User: The target is a putative ATPase from Corynebacterium: MYLMYVDRLYLKPISNGDYSTSLPLARHLGALGTFRFTRPVTILTGENGAGKSTLIEAMACRLGFDAAGGVQAEFNRAAEWTTSKLHRALVIRGSLPLINGYFLRSETQFNVANAGEPVARSHSESIMDVVERHFFSKGLFILDEPEVGLSPIHQMALLGYIDMIARGGGQFIIATHSPIILAVPGADIWHLSSERLGQVAYEDHPIYLTYRDFLRDPQQRILGELGRLR

The starting nanobody, numbered sequentially, is: QVQLQESGGGLVQPGGSLRLSCSASGSTSNIFAMGWYRQALGKQRELVANINSNGYTKYIDSVKGRFTISRDNAKNMVYLQMNSLKPEDTAVYFCNARGYRDLEDLPVQDYWGQGTQVTVSS

The two are predicted to dock like this:
Amino acid sequence: MYLMYVDRLYLKPISNGDYSTSLPLARHLGALGTFRFTRPVTILTGENGAGKSTLIEAMACRLGFDAAGGVQAEFNRAAEWTTSKLHRALVIRGSLPLINGYFLRSETQFNVANAGEPVARSHSESIMDVVERHFFSKGLFILDEPEVGLSPIHQMALLGYIDMIARGGGQFIIATHSPIILAVPGADIWHLSSERLGQVAYEDHPIYLTYRDFLRDPQQRILGELGRLR
Amino acid sequence: QVQLQESGGGLVQPGGSLRLSCSASGSTSNIFAMGWYRQALGKQRELVANINSNGYTKYIDSVKGRFTISRDNAKNMVYLQMNSLKPEDTAVYFCNARGYRDLEDLPVQDYWGQGTQVTVSS
């Protein structure tokens, strides 16, 4: 058994009418009982509107991260900043002391979260600067669509850093749509749809299959898609 | 449980200096940030300076350049060096530690010292 900073989560019974309780996410977590983190890298993928971002934000808020991201307790230390109240029902357990963590938001989400507030450091940093400064071999790193704004080559570099740090004892929880980030070796990949939340092997993942089929014969795929639009 | 003990407060003339110290004892392995807050008479408690486990510091604007927070991890100590003190710095200063109470629910927990009085008067 691998010791982790976060090794499981579950939802307590919810007694309010918060919109997050009607999301597919909440139903599926309820049916699972306990979601277990069994590998150093856990990847969440999902359909729009199914609750992937809601879960990531609830975890970050529950663990003491700020809306802007960054290390724990850096900004807005007492605020409940999420649109949903899912974090109030969320129980998160771990096996290792969590003293080093980082919440990385996409550039778009970061800029929206910091509108009108001073930002001392992370607004101007490249993702590689963030990795160098904050992604130590021992800690928890929550990445919300880290591929946004990165070329494929930079996504490959990020994948390499994730793998290296995870092998060194870091733990990653990553929400992504990238077929490159999805390929992190040994990752536990979960896909969230309106109908289910389930583990998916990389080679069976819809994102991978779509890219694979397109890249094998782009012209054939383009012609097929133009036929569908008719 | 985390217990915090402040020291170093006192009476000082404007322009003077004080160094506050805070020692942490107990279950300190889950502490990810420590800092100083102050509460002037009739006002709300406010952050003065904070330092996280990675060494990042944050100060309120009114103390930048005058106050320096530092941490000695080996001794579980945090310090606030206060220079060029002004009458508006008069307050009770509280040490704060933030972490997770235990590993089973990972709830963010604030721990507070009893406070130490700093008085700056001419």

All structures and binding outcomes here are computed, and none is measured.

Is it correct to say that the candidate with S53->M and D105->M outperforms the starting reference?

Expert: No, it is predicted to underperform, and has no reliable pose. In the reference, S53 in CDR2 hydrogen-bonds to the backbone of target I99, and D105 in CDR3 forms a salt bridge with target R62. Methionine is poorly suited to either job, so both changes are suspect.

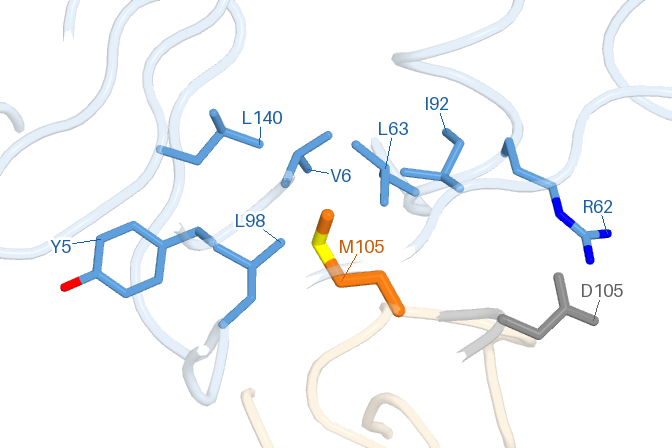
D105->M is overlaid on the reference pose near target R62, L63 and I92, with the old side chain gray, the new orange and target residues blue. Dashes in these pictures mark polar contacts in a single prediction; the text counts only contacts that most of the models share.

User: Compare the candidate carrying Y100->L and L103->V with the reference: which binds more tightly?

Expert: The reference, by a wide predicted margin. Its Y100 in CDR3 rests against target L63 and L98 and hydrogen-bonds to Q72 and the L63 backbone, while its L103 lies along target G94 to L96. The candidate cannot be placed confidently. Losing tyrosine's ring and hydroxyl may hurt, though valine could also contribute.

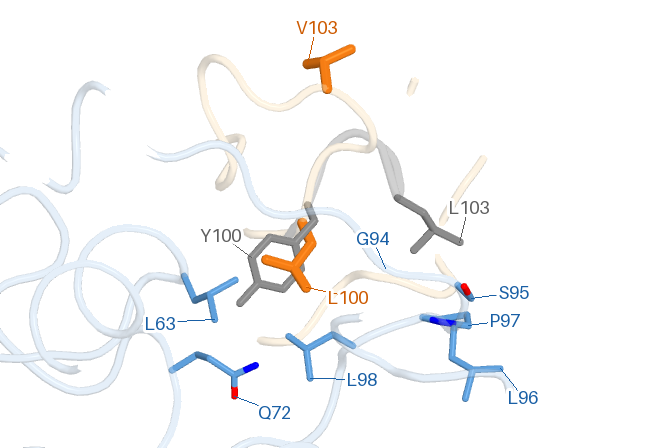
Y100->L and L103->V are overlaid on the reference pose near target L63, Q72, L96 and L98.

User: How would S29->F and N52->A change engagement with the target?

Expert: They are predicted to weaken it sharply, leaving no dependable pose. S29 in CDR1 only grazes target P97 and I99, and N52 in CDR2 grazes target V71. Such light contacts do not explain the drop.

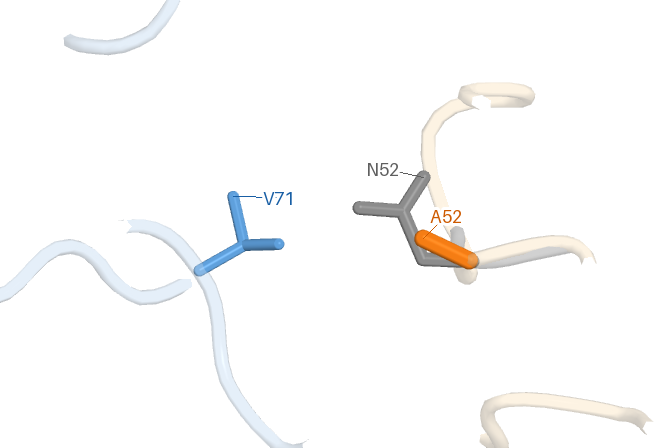
N52->A is overlaid on the reference pose beside target V71.

User: Does the candidate with N30->L, F32->S and P107->Q outperform the reference?

Expert: Yes, by a large predicted margin, and it becomes the reference. In CDR1, L30 settles against target P97, which asparagine only brushed, a sensible nonpolar pairing. S32 gives up phenylalanine's packing on target Q72 and I99. In CDR3, Q107 presses on target R62 where proline scarcely reached, and neighboring V108 gains a backbone hydrogen bond to that arginine. The changes arrive together, so none gets sole credit.

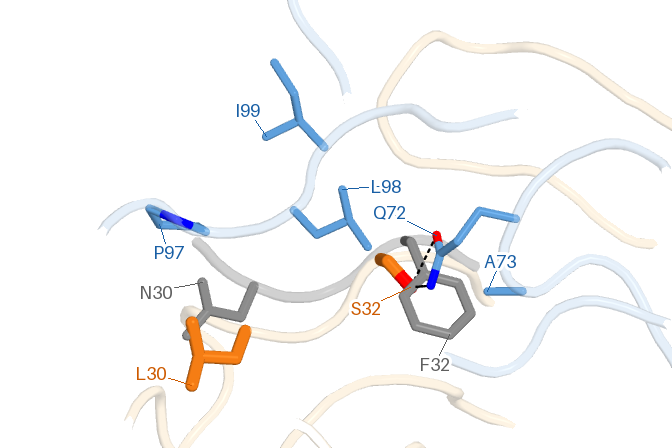
F32->S and N30->L are shown with target Q72, A73, P97 and I99.

User: Which binds more tightly, the candidate with N52->A and L106->A or the reference?

Expert: The reference is predicted to, by far. Binder position 52 touches the target only lightly either way. A106 in CDR3 keeps leucine's backbone bond and packing with target I92 but no longer reaches L63, plausibly leaving a hydrophobic gap. Binder S53 also loses its bond to target I99.

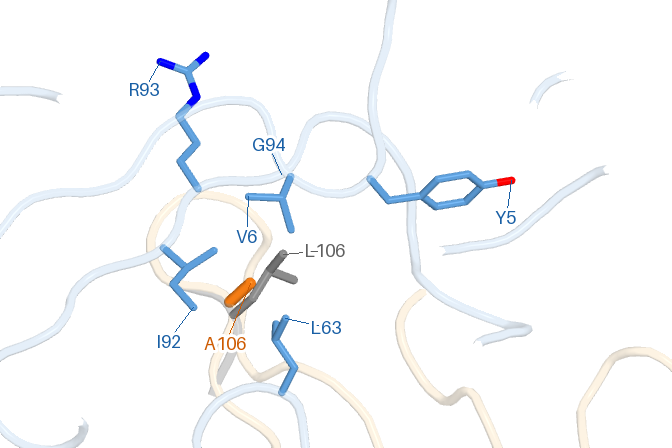
L106->A is shown with target L63, I92 and R93.

User: How would A33->R, S53->I and R98->W affect engagement?

Expert: Predicted engagement is essentially unchanged, so the reference stays. R33 in CDR1 leans more firmly on target A73, and I53 swaps a hydrogen bond to target I99 for packing. W98 in CDR3 spreads beyond target A73 to L63, G64, Q72 and R77. Losses elsewhere, including binder V108's backbone bond, may offset the added surface.

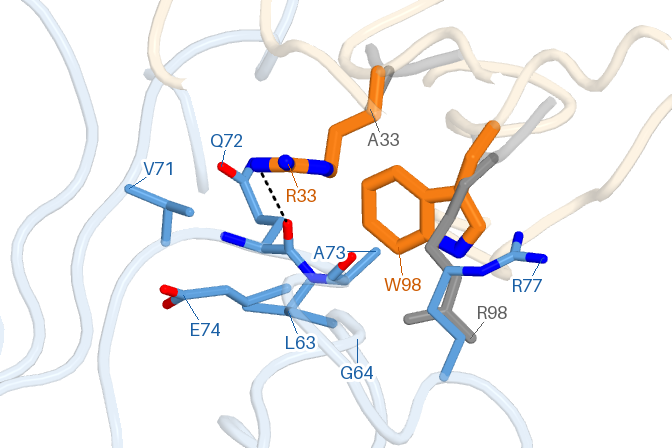
R98->W and A33->R are shown with target L63, Q72, A73 and R77.

User: Is it correct that S32->F outperforms the reference?

Expert: Correct, it is predicted to bind better and becomes the reference. Serine merely skims the target, whereas the restored ring lies against target Q72, A73 and I99, probably filling space that serine leaves open. This suggests the earlier gain came from N30->L, P107->Q or both, despite F32->S.

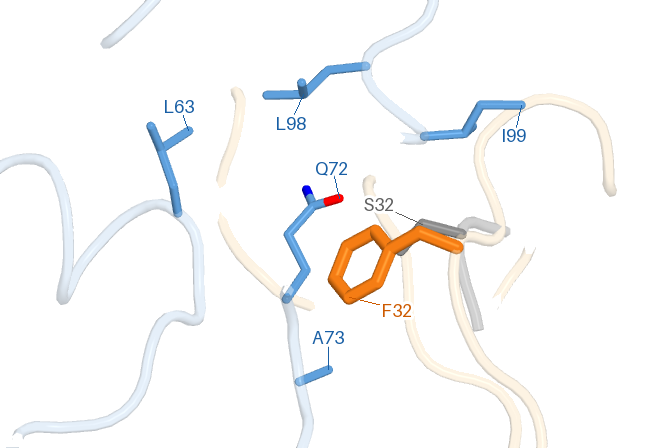
S32->F is shown with target Q72, A73 and I99.

User: Compare N52->A alone with the reference: which binds more tightly?

Expert: Neither; they look equivalent in the predictions, and N52 stays. A faint touch on target V71 gives way to one on A73. That points to S29->F and L106->A as the likelier causes of the earlier drops, although the surrounding sequences differed.

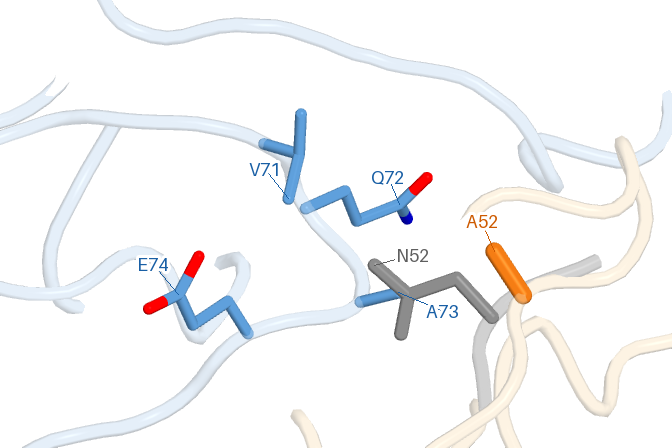
N52->A is shown with target V71 and A73.

User: How would D102->S and Q107->W change engagement?

Expert: They strengthen predicted engagement, and both are carried forward. CDR3 position 102 has no lasting target contact before or after. W107 sits against target R62 as glutamine did, and binder E104 gains packing on target R93. An aromatic face suits arginine's flat, charged end, but the two changes are not separated.

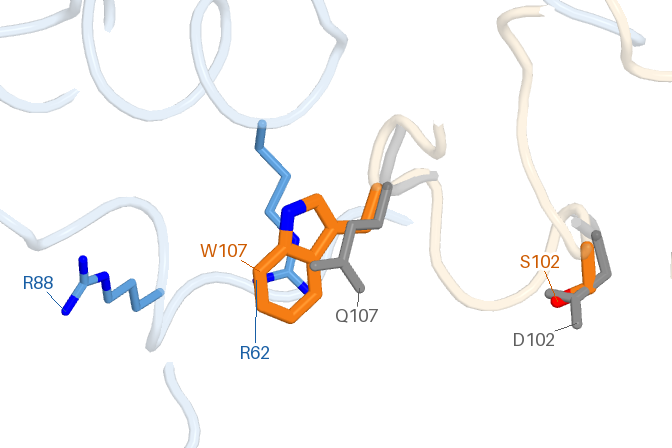
Q107->W and D102->S are shown with target R62 and R88.

User: Does the candidate with N50->L, R98->Y and Y100->E outperform the reference?

Expert: No, it is predicted to fare far worse, with no trustworthy pose. The replaced side chains hydrogen-bond to the target's backbone: N50 in CDR2 to A73, R98 to G64 and Y100 to L63. Glutamate would also put a charge beside target L63 and L98, a plausible but unisolated penalty.

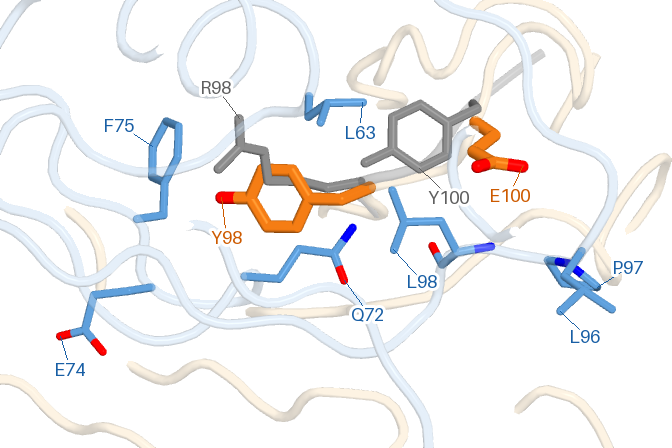
R98->Y and Y100->E are overlaid on the reference pose near target L63, Q72, F75 and L98.

User: Which binds more tightly, the candidate with N50->F, R98->K and L103->N or the reference?

Expert: They are predicted to be about level, so the reference stands. F50 trades the hydrogen bond to target A73 for packing on V71 and E74. K98 loses the bond to target G64 but still meets F75. N103 lets go of target S95 and L96 while keeping the backbone bond to G94. These positions appear to allow some variation.

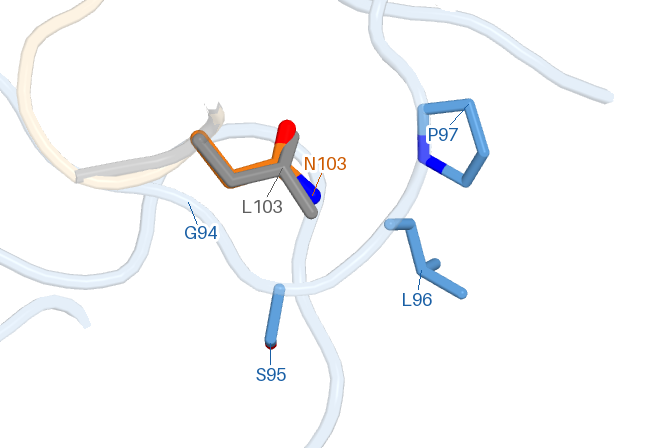
L103->N is shown with target G94, S95 and L96.

User: What would Y56->F and L106->D do to engagement?

Expert: They greatly weaken it in the prediction, and no convincing pose emerges. Y56 in CDR2 rests on target V71 and H134, which phenylalanine could in principle do too. Aspartate is more suspect, since it brings a charge to where L106 nestles against target L63 and I92.

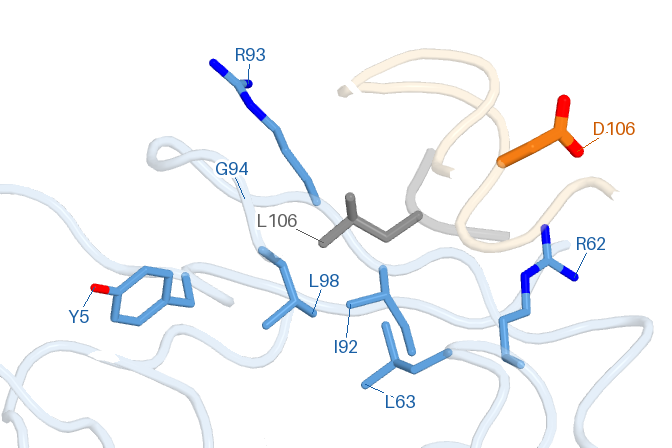
L106->D is overlaid on the reference pose near target L63, I92 and L98.

User: Is it correct that the candidate with F32->S, Y56->R and R98->I outperforms the reference?

Expert: Incorrect; it is predicted to underperform. S32 hydrogen-bonds to target Q72 but loses the ring's packing, echoing serine's earlier disadvantage. R56 hardly reaches target V71 and H134, and I98 gives up the contacts with target G64 and F75. The interface seems to loosen in several places.

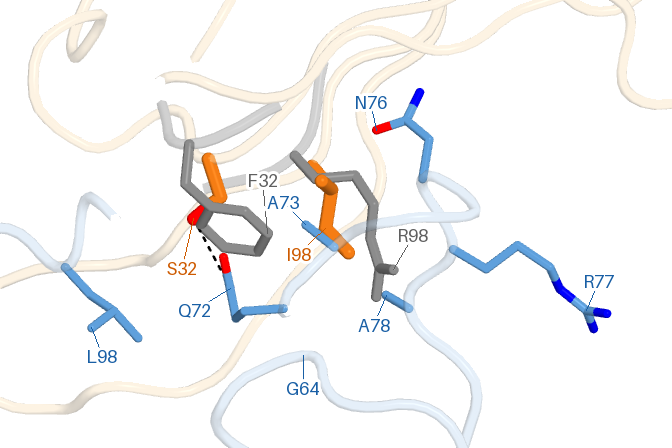
R98->I and F32->S are shown with target G64, Q72, A73 and R77.

User: Compare the candidate carrying F32->I and L106->D with the reference: which binds more tightly?

Expert: The reference is strongly favored in the prediction, and the candidate's placement is uncertain. Isoleucine removes the ring lying on target Q72, A73 and I99, while aspartate again replaces the leucine against target L63 and I92. Every replacement of L106 accompanies a large drop, suggesting a need for hydrophobic bulk, though none comes alone.

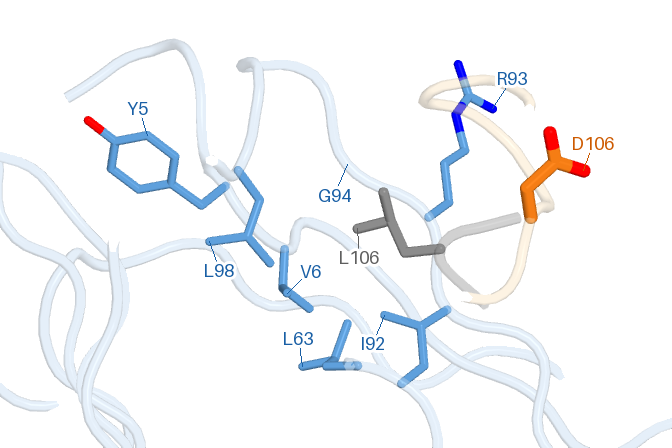
L106->D is overlaid on the reference pose near target L63, I92 and G94.

User: How would S29->T change engagement?

Expert: It leaves predicted engagement about the same, and S29 stays. Both side chains just brush target P97 and I99. This spot may accept a small residue more readily than phenylalanine.

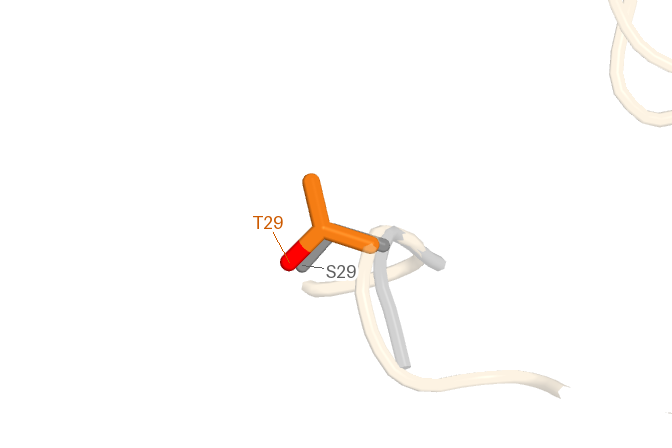
S29->T is shown with no target residue close enough to draw.

User: Does the candidate with F32->V, Y56->L and L103->S outperform the reference?

Expert: No, it is predicted to bind less well. Each smaller side chain covers less of the target: V32 keeps A73 but loses Q72 and I99, L56 keeps V71 but loses H134, and S103 retains only the backbone bond to G94. The combined loss of packing probably accounts for the decline.

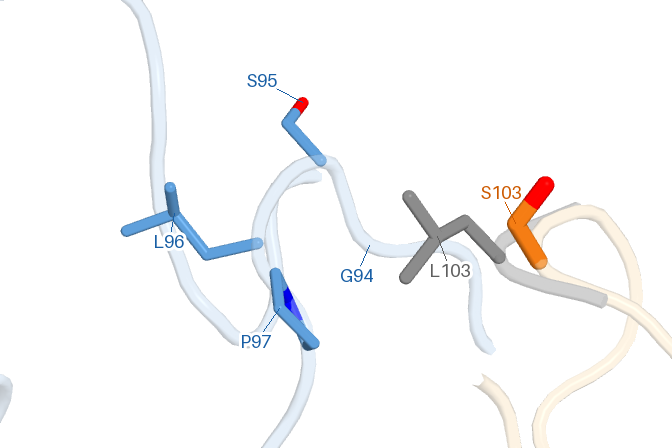
L103->S is shown with target G94, S95 and L96.

User: Which design is best overall?

Expert: The one with N30->L, D102->S and P107->W relative to the start, which has a confidently modelled interface and far better predicted binding: QVQLQESGGGLVQPGGSLRLSCSASGSTSLIFAMGWYRQALGKQRELVANINSNGYTKYIDSVKGRFTISRDNAKNMVYLQMNSLKPEDTAVYFCNARGYRSLEDLWVQDYWGQGTQVTVSS

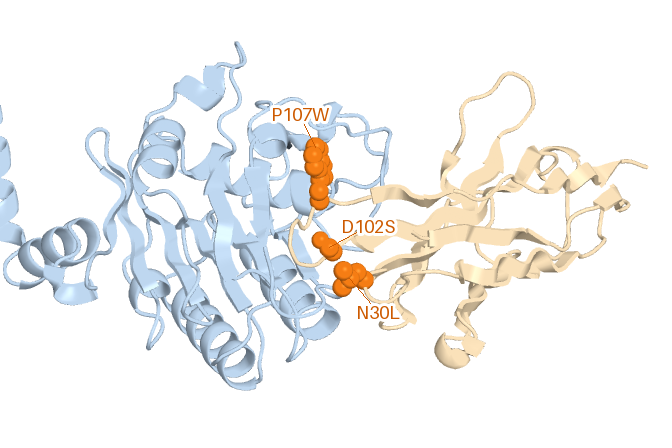
The final complex is shown with the target pale blue, the binder pale orange and the changed side chains as orange spheres.

User: What does this target want from a binder?

Expert: The predictions favor a CDR3 that covers target L63, with hydrophobic L106 also reaching I92 and aromatic Y100 adding hydrogen bonds. Binder L103, L106 and V108 pair with the target's backbone at G94, I92 and R62. The best design also has acidic E104, D105 and D110 facing target R93, R62 and R77, and tryptophan at 107 against target R62.

In CDR1, they favor phenylalanine over serine at 32, the clearest single effect, and probably leucine at 30 against target P97. In CDR2, the best design keeps S53 bonded to target I99 and Y56 against target V71 and H134.

Binder position 52 tolerates alanine, and 50, 98 and 103 accept some changes without predicted gain. The predictions argue against shrinking or charging 100 and 106, losing the ring at 32, or adding bulk at 29, though most of these warnings rest on combined changes.